# Mutating a minibinder against a sigma-70 region 4 domain-containing protein

The target is an RNA polymerase sigma-70 region 4 domain-containing protein from Streptosporangiaceae, and the sequence here may be just one domain. Its site combines an exposed strand edge with a neighbouring helix that carries acidic and hydrophobic side chains.

Target sequence: MTADRVDVHVTMAGNLWLAQVDGVAGGMSARTLRELHADVAEGLPFLFGDRERPPSPVFHYTLPGLSEQDLDDFAALQRQAAAIAEDYTRTLKKRVKHMHELGLSDSDIGELLGLTKQRIQQIRTNANDEARQSG

Starting binder, 73 residues: MEELFLLIAKALESNGIDVTNYSSFMKQEGKNLKIIIKLRNPPAEKIKRILYKAFKERGYKIVMLEVKEIKNQ

In silico complex, binder last:
């Protein structure tokens, strides 16, 4: 069973970044995480010197009070926040367009949505540019 | 293995070696160690003396020690 990938467990001790490589009694250290990542290509051949092709690393990070799952959860939250922001922007444009078609002024629309009339004008201007292209 | 990497950094630093931009690789086979040290402008012979002594005092034997220079960019 020859693995193409190897799990590399990264932690910090003192002021050093440490990488421990599964399946071998060995590892790497560096002063910064960037240096650790940059040196991986050299370090893995050293650790797996009997193989014609060293495995590719899969990094797992553990920090005091911050697990790999915590990092994954935050990344998922970031993606969710971006999706909500996109949905908000799309919905805002639709509502401003609809309210304008109902005859509301930019001032009235802003009061209803909690935005300035200047912001409402910007939203309508962008929508008019899009409608002009579709003609 | 963590304590061995910390020993490298401590031993070099205690003997006046600048470790600001260094990295190290280590492979362990029992008490036998293979080590690569990378530094800018490394005083290779001094580094070797420092590390051989430090690990011997702790019952390890360095069977391969390479000191490589990091090239300037």
């Amino acid at each position: 069973m020859t693995a193409d990938r190897v799990d590399v467990h990264v932690t910090m001790a003192g002021n050093l970044w440490l990488a421990q490589v599964d399946g071998v009694a060995g590892g790497m250290s560096a002063r910064t995480l960037r240096e650790l990542h940059a040196d991986v290509a050299e370090g893995l051949p050293f650790l797996f010197g009997d193989r014609e092709r060293p495995p590719s690393p899969v990094f797992h990070y553990t920090l005091p009070g911050l697990s790999e799952q915590d990092l994954d959860d935050f990344a998922a939250l970031q993606r969710q926040a971006a999706a909500i922001a996109e949905d908000y922007t799309r919905t805002l444009k639709k509502r401003v367009k609809h309210m304008h078609e109902l005859g509301l002024s930019d001032s009235d629309i802003g009061e209803l949505l909690g935005l300035t009339k200047q912001r409402i004008q910007q939203i309508r201007t962008n929508a008019n540019d899009e409608a002009r292209q579709s003609g | 293995m963590e304590e061995l990497f910390l020993l490298i950094a401590k031993a070099l630093e205690s003997n006046g070696i600048d470790v600001t931009n260094y990295s190290s690789f280590m492979k362990q086979e029992g008490k036998n160690l293979k080590i690569i040290i990378k530094l800018r402008n490394p005083p290779a012979e001094k580094i070797k003396r420092i590390l051989y002594k430090a690990f011997k005092e702790r019952g390890y034997k360095i069977v391969m020690l390479e000191v490589k220079e990091i090239k300037n960019q």

Binder residues 24, 26 and 28 pair through their backbones with the target's Ser29, Gly27 and Ala25. The resulting sheet lies against the target helix, while the binder's first helix covers the target's Ala13 and Leu18.

All structures and binding effects here are computed, and none has been measured. Each design is compared with the baseline, the best design so far, and mutated residues always belong to the binder.

## Asparagine in place of Ser23

Ser23 rests against the target's Ala30 and hydrogen-bonds to its Asp39. Asparagine here is predicted to weaken binding. It keeps the hydrogen bond but loses the Ala30 contact, so it may simply fit less well.

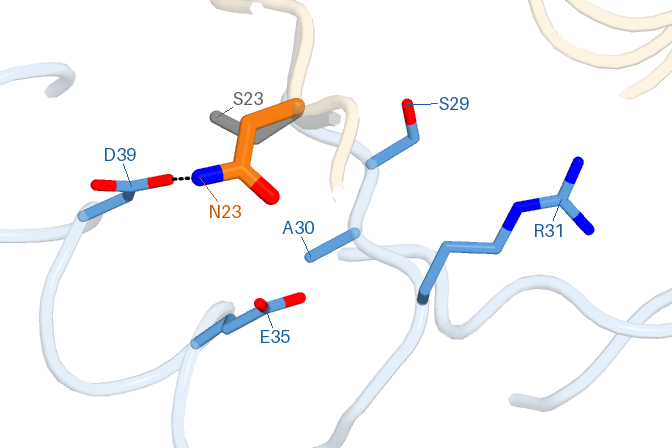
Asparagine (orange) in place of Ser23 (gray), with the target's Ala30, Glu35 and Asp39 in blue. Only one of the repeated predictions is pictured each time, with dashes for its possible hydrogen bonds; the discussion ignores those that don't recur across predictions.

## Isoleucine in place of Ser24

Ser24 bonds to the target's Ser29 through both backbone and side chain. With isoleucine, the design is inferior by the score. Backbone pairing survives, but the side-chain bond goes, as does binder Ser23's contact with the target's Ala30. A small hydroxyl probably suits this spot.

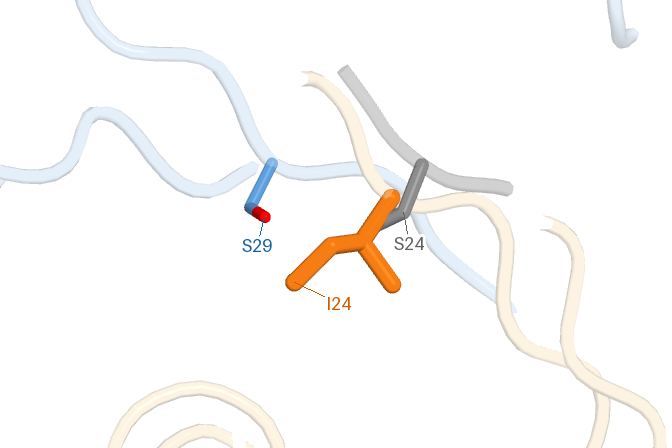
Isoleucine in place of Ser24, beside the target's Ser29.

## Aspartate in place of Ser23, methionine in place of Phe25 and Gln28

Ser23 bonds to the target's Asp39, and Gln28 pairs with its Ala25. Phe25 nestles among the target's Met28, Asp39, Glu42, Gly43 and Phe46. Together the mutations weaken predicted binding. Asp23 puts negative charge near the target's Glu35 and Asp39, and Met25 no longer reaches Asp39 or Glu42. Either could be responsible; position 28 keeps its contacts.

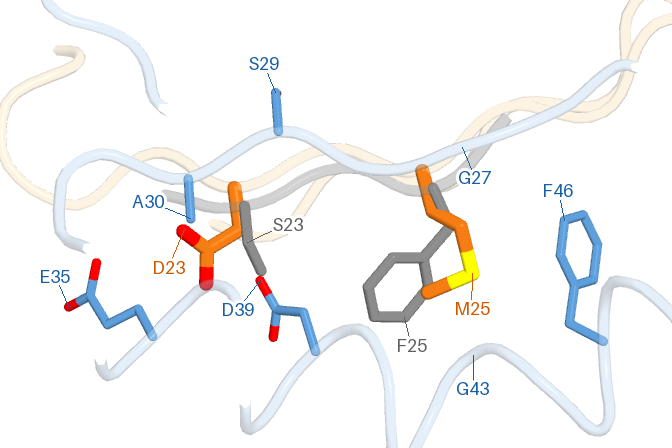
Aspartate in place of Ser23 and methionine in place of Phe25, near the target's Glu35, Asp39 and Phe46.

## Isoleucine in place of Glu2, lysine in place of Asn21, glutamate in place of Ile36

On the target, Glu2 touches Ala13 and Leu18, Asn21 grazes Glu35, and Ile36 leans on Phe46. This design is far inferior by the score. Ile2 retains only the Leu18 contact, neither Lys21 nor Glu36 engages steadily, and binder Phe25 and Lys27 lose interactions. A carboxylate beside the target's aromatic ring is one plausible culprit.

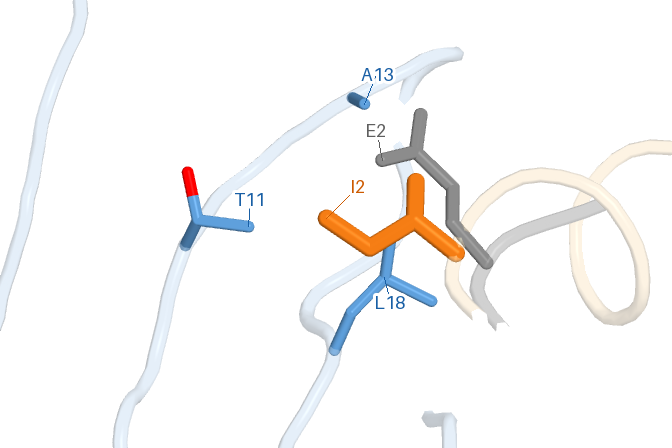
Isoleucine in place of Glu2, near the target's Ala13 and Leu18.

## Valine in place of Leu6

Leu6 sits against the target's Ala13. Shortening it leaves predicted binding about the same. Valine only brushes the target's Ala13 and Leu16, suggesting that close packing here matters little.

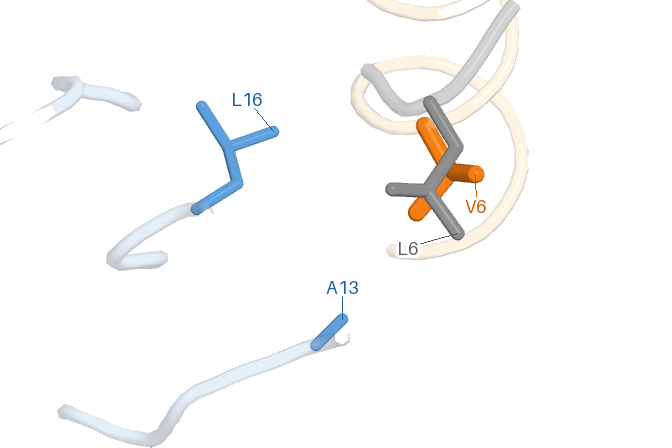
Valine in place of Leu6, with the target's Ala13 and Leu16.

## Lysine in place of Ser23, phenylalanine in place of Met26, alanine in place of Lys34

These residues meet the target at Ala30 and Asp39, the Gly27 backbone, and Phe46, respectively. The combination is predicted to weaken binding greatly. No reliable bound arrangement emerges, so there are no contacts to explain the loss.

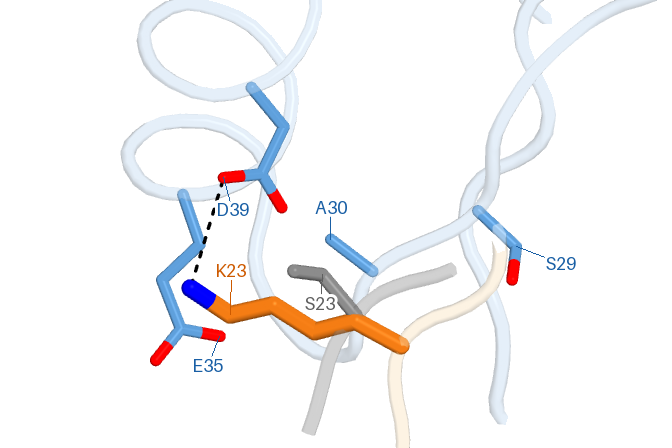
Lysine in place of Ser23, near the target's Ala30, Glu35 and Asp39.

## Leucine in place of Thr20, arginine in place of Met64

Thr20 skims the target's Arg31, and Met64 contacts its Phe46. The score is essentially unchanged. Leu20 lightly touches the target's Arg31 and Glu35, while Arg64 finds no steady partner. Met64 may therefore be peripheral.

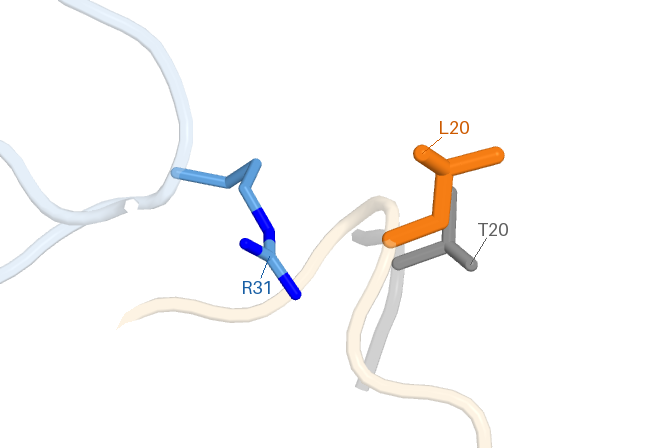
Leucine in place of Thr20, by the target's Arg31.

## Lysine in place of Ser23 and Pro43

Ser23 contacts the target's Ala30 and Asp39, whereas Pro43 has no lasting contact. The pair proves inferior by the score. Lys23 forms a salt bridge with the target's Asp39, but binder Lys38 loses its own, so one bridge may merely replace another. Lys43 stays unengaged, though losing proline could affect its loop.

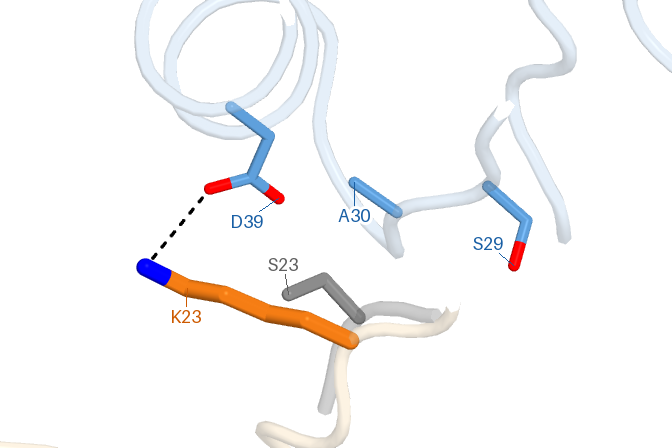
Lysine in place of Ser23, beside the target's Ala30 and Asp39.

## Glutamine in place of Met1, tryptophan in place of Lys27, valine in place of Gln28

Met1 touches the target's Gly26, and Gln28 pairs with its Ala25. Lys27 lies along the target's Phe46 and Leu47 and bonds to the Leu47 backbone. Predicted binding weakens sharply, and the binder cannot be placed with confidence. Losing the lysine's combination of a greasy stem and a polar tip may contribute.

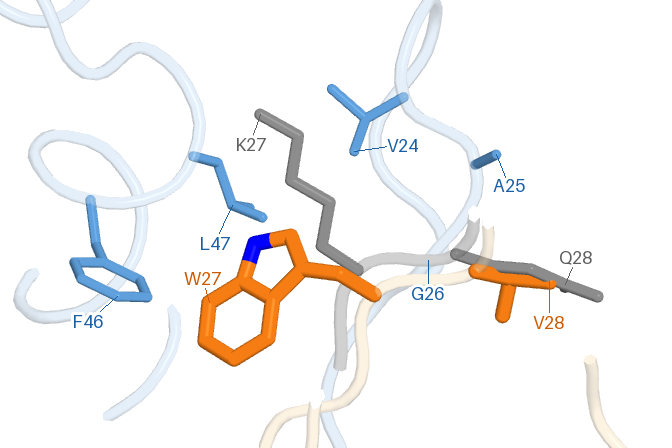
Tryptophan in place of Lys27 and valine in place of Gln28, near the target's Ala25, Phe46 and Leu47.

## Leucine in place of Met26

Met26 pairs with the target's Gly27 through its backbone. Leucine is predicted to strengthen binding, and this design becomes the baseline. The pairing is unchanged, so the contacts do not explain the gain.

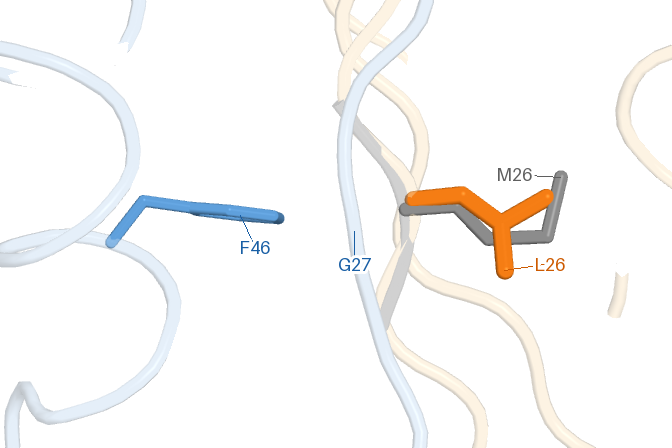
Leucine in place of Met26, with the target's Gly27 and Phe46.

## Glycine in place of Leu26, valine in place of Lys27

Leu26 pairs with the target's Gly27, and Lys27 engages its Phe46 and Leu47. The design is far inferior by the score, with no dependable docking position. Glycine may loosen the strand, and valine cannot supply lysine's side-chain hydrogen bond, but their effects are inseparable here.

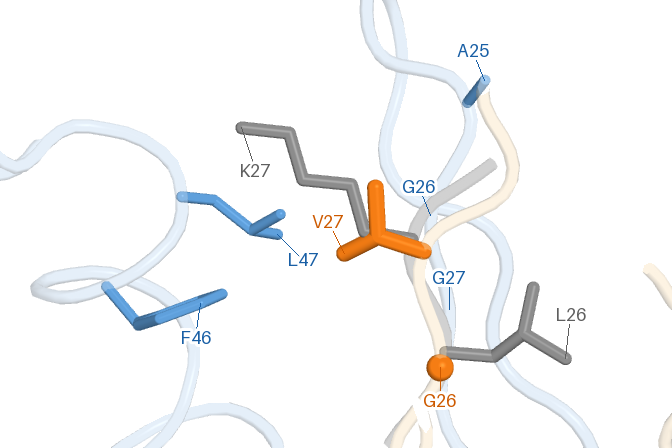
Glycine in place of Leu26 and valine in place of Lys27, near the target's Gly27, Phe46 and Leu47.

## Glutamine in place of Tyr22 and Ile36

Tyr22 lies against the target's Leu16 and Arg31, sharing a backbone bond with the latter, and Ile36 touches its Phe46. These mutations are predicted to weaken binding. Gln22 adds a hydrogen bond to Arg31 but gives up the ring's packing. Gln36 still touches Phe46, yet binder Lys27 and Lys34 no longer do, and Ser24 loses its side-chain bond. Reduced hydrophobic contact probably contributes.

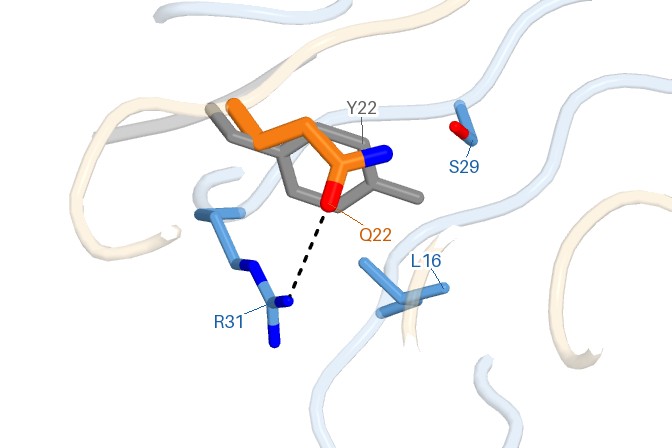
Glutamine in place of Tyr22, beside the target's Leu16 and Arg31.

## Aspartate in place of Glu13

Glu13 forms a salt bridge with the target's Arg31. Aspartate makes no appreciable difference to the score. The shorter side chain loses the bridge, which apparently adds little.

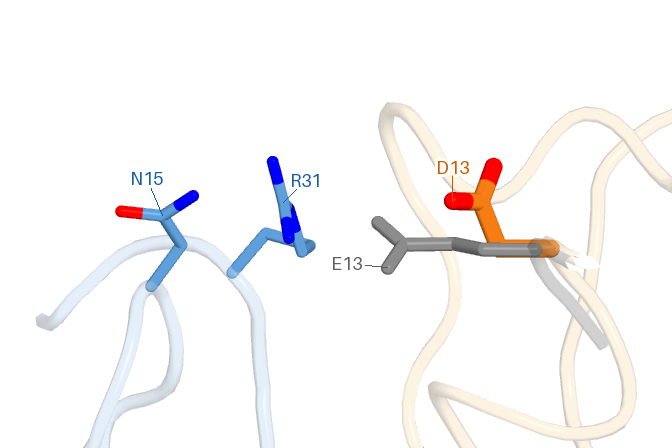
Aspartate in place of Glu13, near the target's Asn15 and Arg31.

## Proline in place of Ala9, histidine in place of Ser23

Ala9 grazes the target's Leu16, while Ser23 contacts its Ala30 and Asp39. Superior by the score, this design becomes the baseline with both mutations. Pro9 still only grazes Leu16. His23 keeps the Asp39 hydrogen bond and lies against the target's Glu35 and Asp39, although binder Lys38 loses its Asp39 bridge and Tyr22 its Arg31 packing. The ring may cover the acidic patch better than the other residues tried, but proline could share the credit.

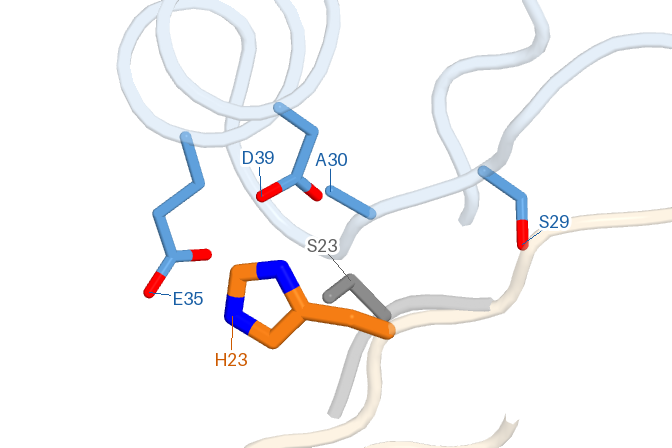
Histidine in place of Ser23, with the target's Glu35 and Asp39.

## Leucine in place of Glu13, threonine in place of Ser24, arginine in place of Lys27

In this baseline Glu13 has no steady partner. Ser24 bonds to the target's Ser29, and Lys27 touches its Val24, Phe46 and Leu47. A large weakening of binding is predicted. Leu13 remains unengaged, and Arg27 keeps lysine's contacts except Val24. Thr24, like isoleucine earlier, loses the side-chain bond, hinting that branching is unwelcome there, though no mutation can be blamed alone.

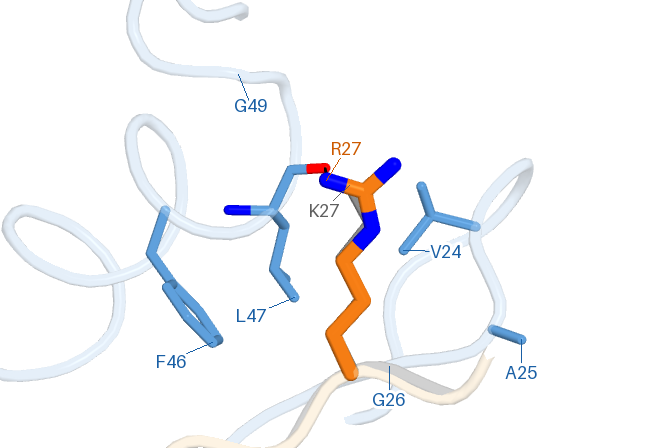
Arginine in place of Lys27, near the target's Val24, Phe46 and Leu47.

## Alanine in place of Gln28

Gln28 both pairs with and rests on the target's Ala25. Predicted binding holds about level with alanine. Only the backbone bond remains, and that seems sufficient.

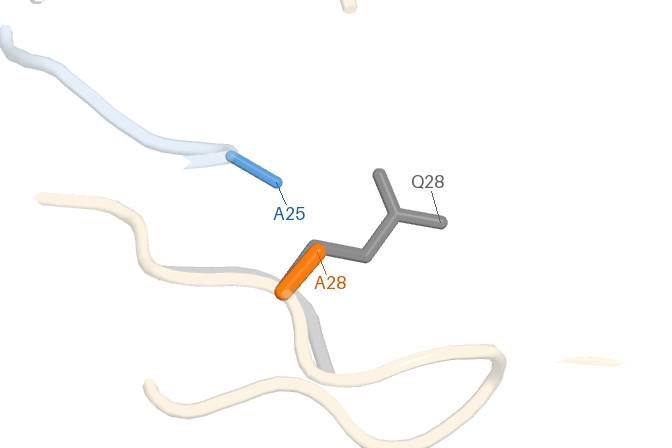
Alanine in place of Gln28, opposite the target's Ala25.

## Glycine in place of Thr20

Thr20 makes only glancing contact with the target's Arg31. The glycine design scores about the same. Gly20 gains a backbone bond to Arg31 as binder Val19 loses one, and binder Asn21 bonds to the target's Glu35. The exchange appears roughly even.

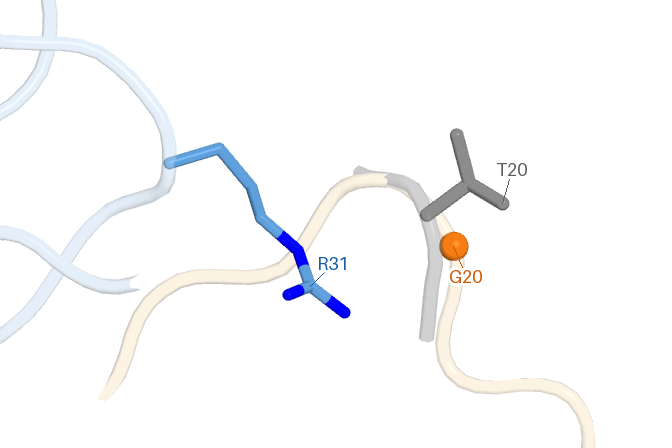
Glycine in place of Thr20, beside the target's Arg31.

## Proline in place of Val19

Val19 hydrogen-bonds through its backbone to the target's Arg31. Proline is inferior by the score. The bond disappears, leaving a faint contact, perhaps because the rigid ring reshapes the loop.

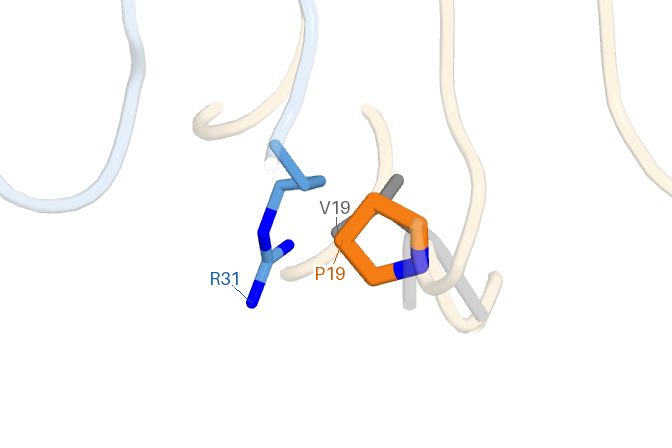
Proline in place of Val19, by the target's Arg31.

## Lysine in place of Asn21, leucine in place of Gln28, asparagine in place of Gln73

Neither Asn21 nor Gln73 has a steady contact, while Gln28 pairs with and touches the target's Ala25. The trio is predicted to strengthen binding and is carried forward. Lys21 forms a salt bridge with the target's Glu35, Leu28 keeps only the backbone pairing, and Asn73 stays unengaged. The bridge is a plausible cause, but it is not isolated, and Lys21 made none in its earlier combination.

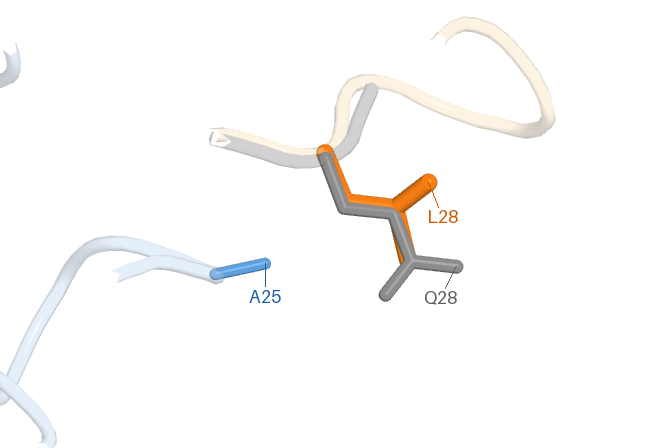
Leucine in place of Gln28, opposite the target's Ala25.

## The resulting binder

That design is the best overall, far superior to the start by the score and with a confidently modelled interface. It carries the new residues Pro9, Lys21, His23, Leu26, Leu28 and Asn73.

Final sequence: MEELFLLIPKALESNGIDVTKYHSFLKLEGKNLKIIIKLRNPPAEKIKRILYKAFKERGYKIVMLEVKEIKNN

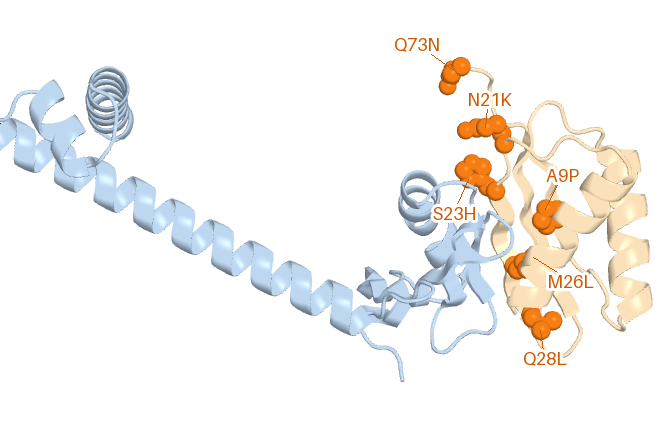
The final complex, with the target pale blue, the binder pale orange and side chains that differ from the start as orange spheres.

## What this target wants

The predictions favor a binder strand paired with the target's Ala25, Gly27 and Ser29. Along it they favor a small hydroxyl at position 24 and leucine at 26, with more latitude at 28. The best design covers the target's Phe46 with Phe25, Lys27, Lys34, Ile36 and Met64, and its Ala13 and Leu18 with the first helix. It meets the target's acidic Glu35, Asp39 and Glu42 with Lys21, His23, Lys38 and Lys68, although an added salt bridge does not guarantee a gain.

The predictions disfavor proline at binder position 19, asparagine at 23 and branching at 24. Less certainly, since these mutations came in groups, they argue against aspartate or lysine at 23, glycine or phenylalanine at 26, polar residues at 36, and replacing Tyr22, Phe25 or Lys27.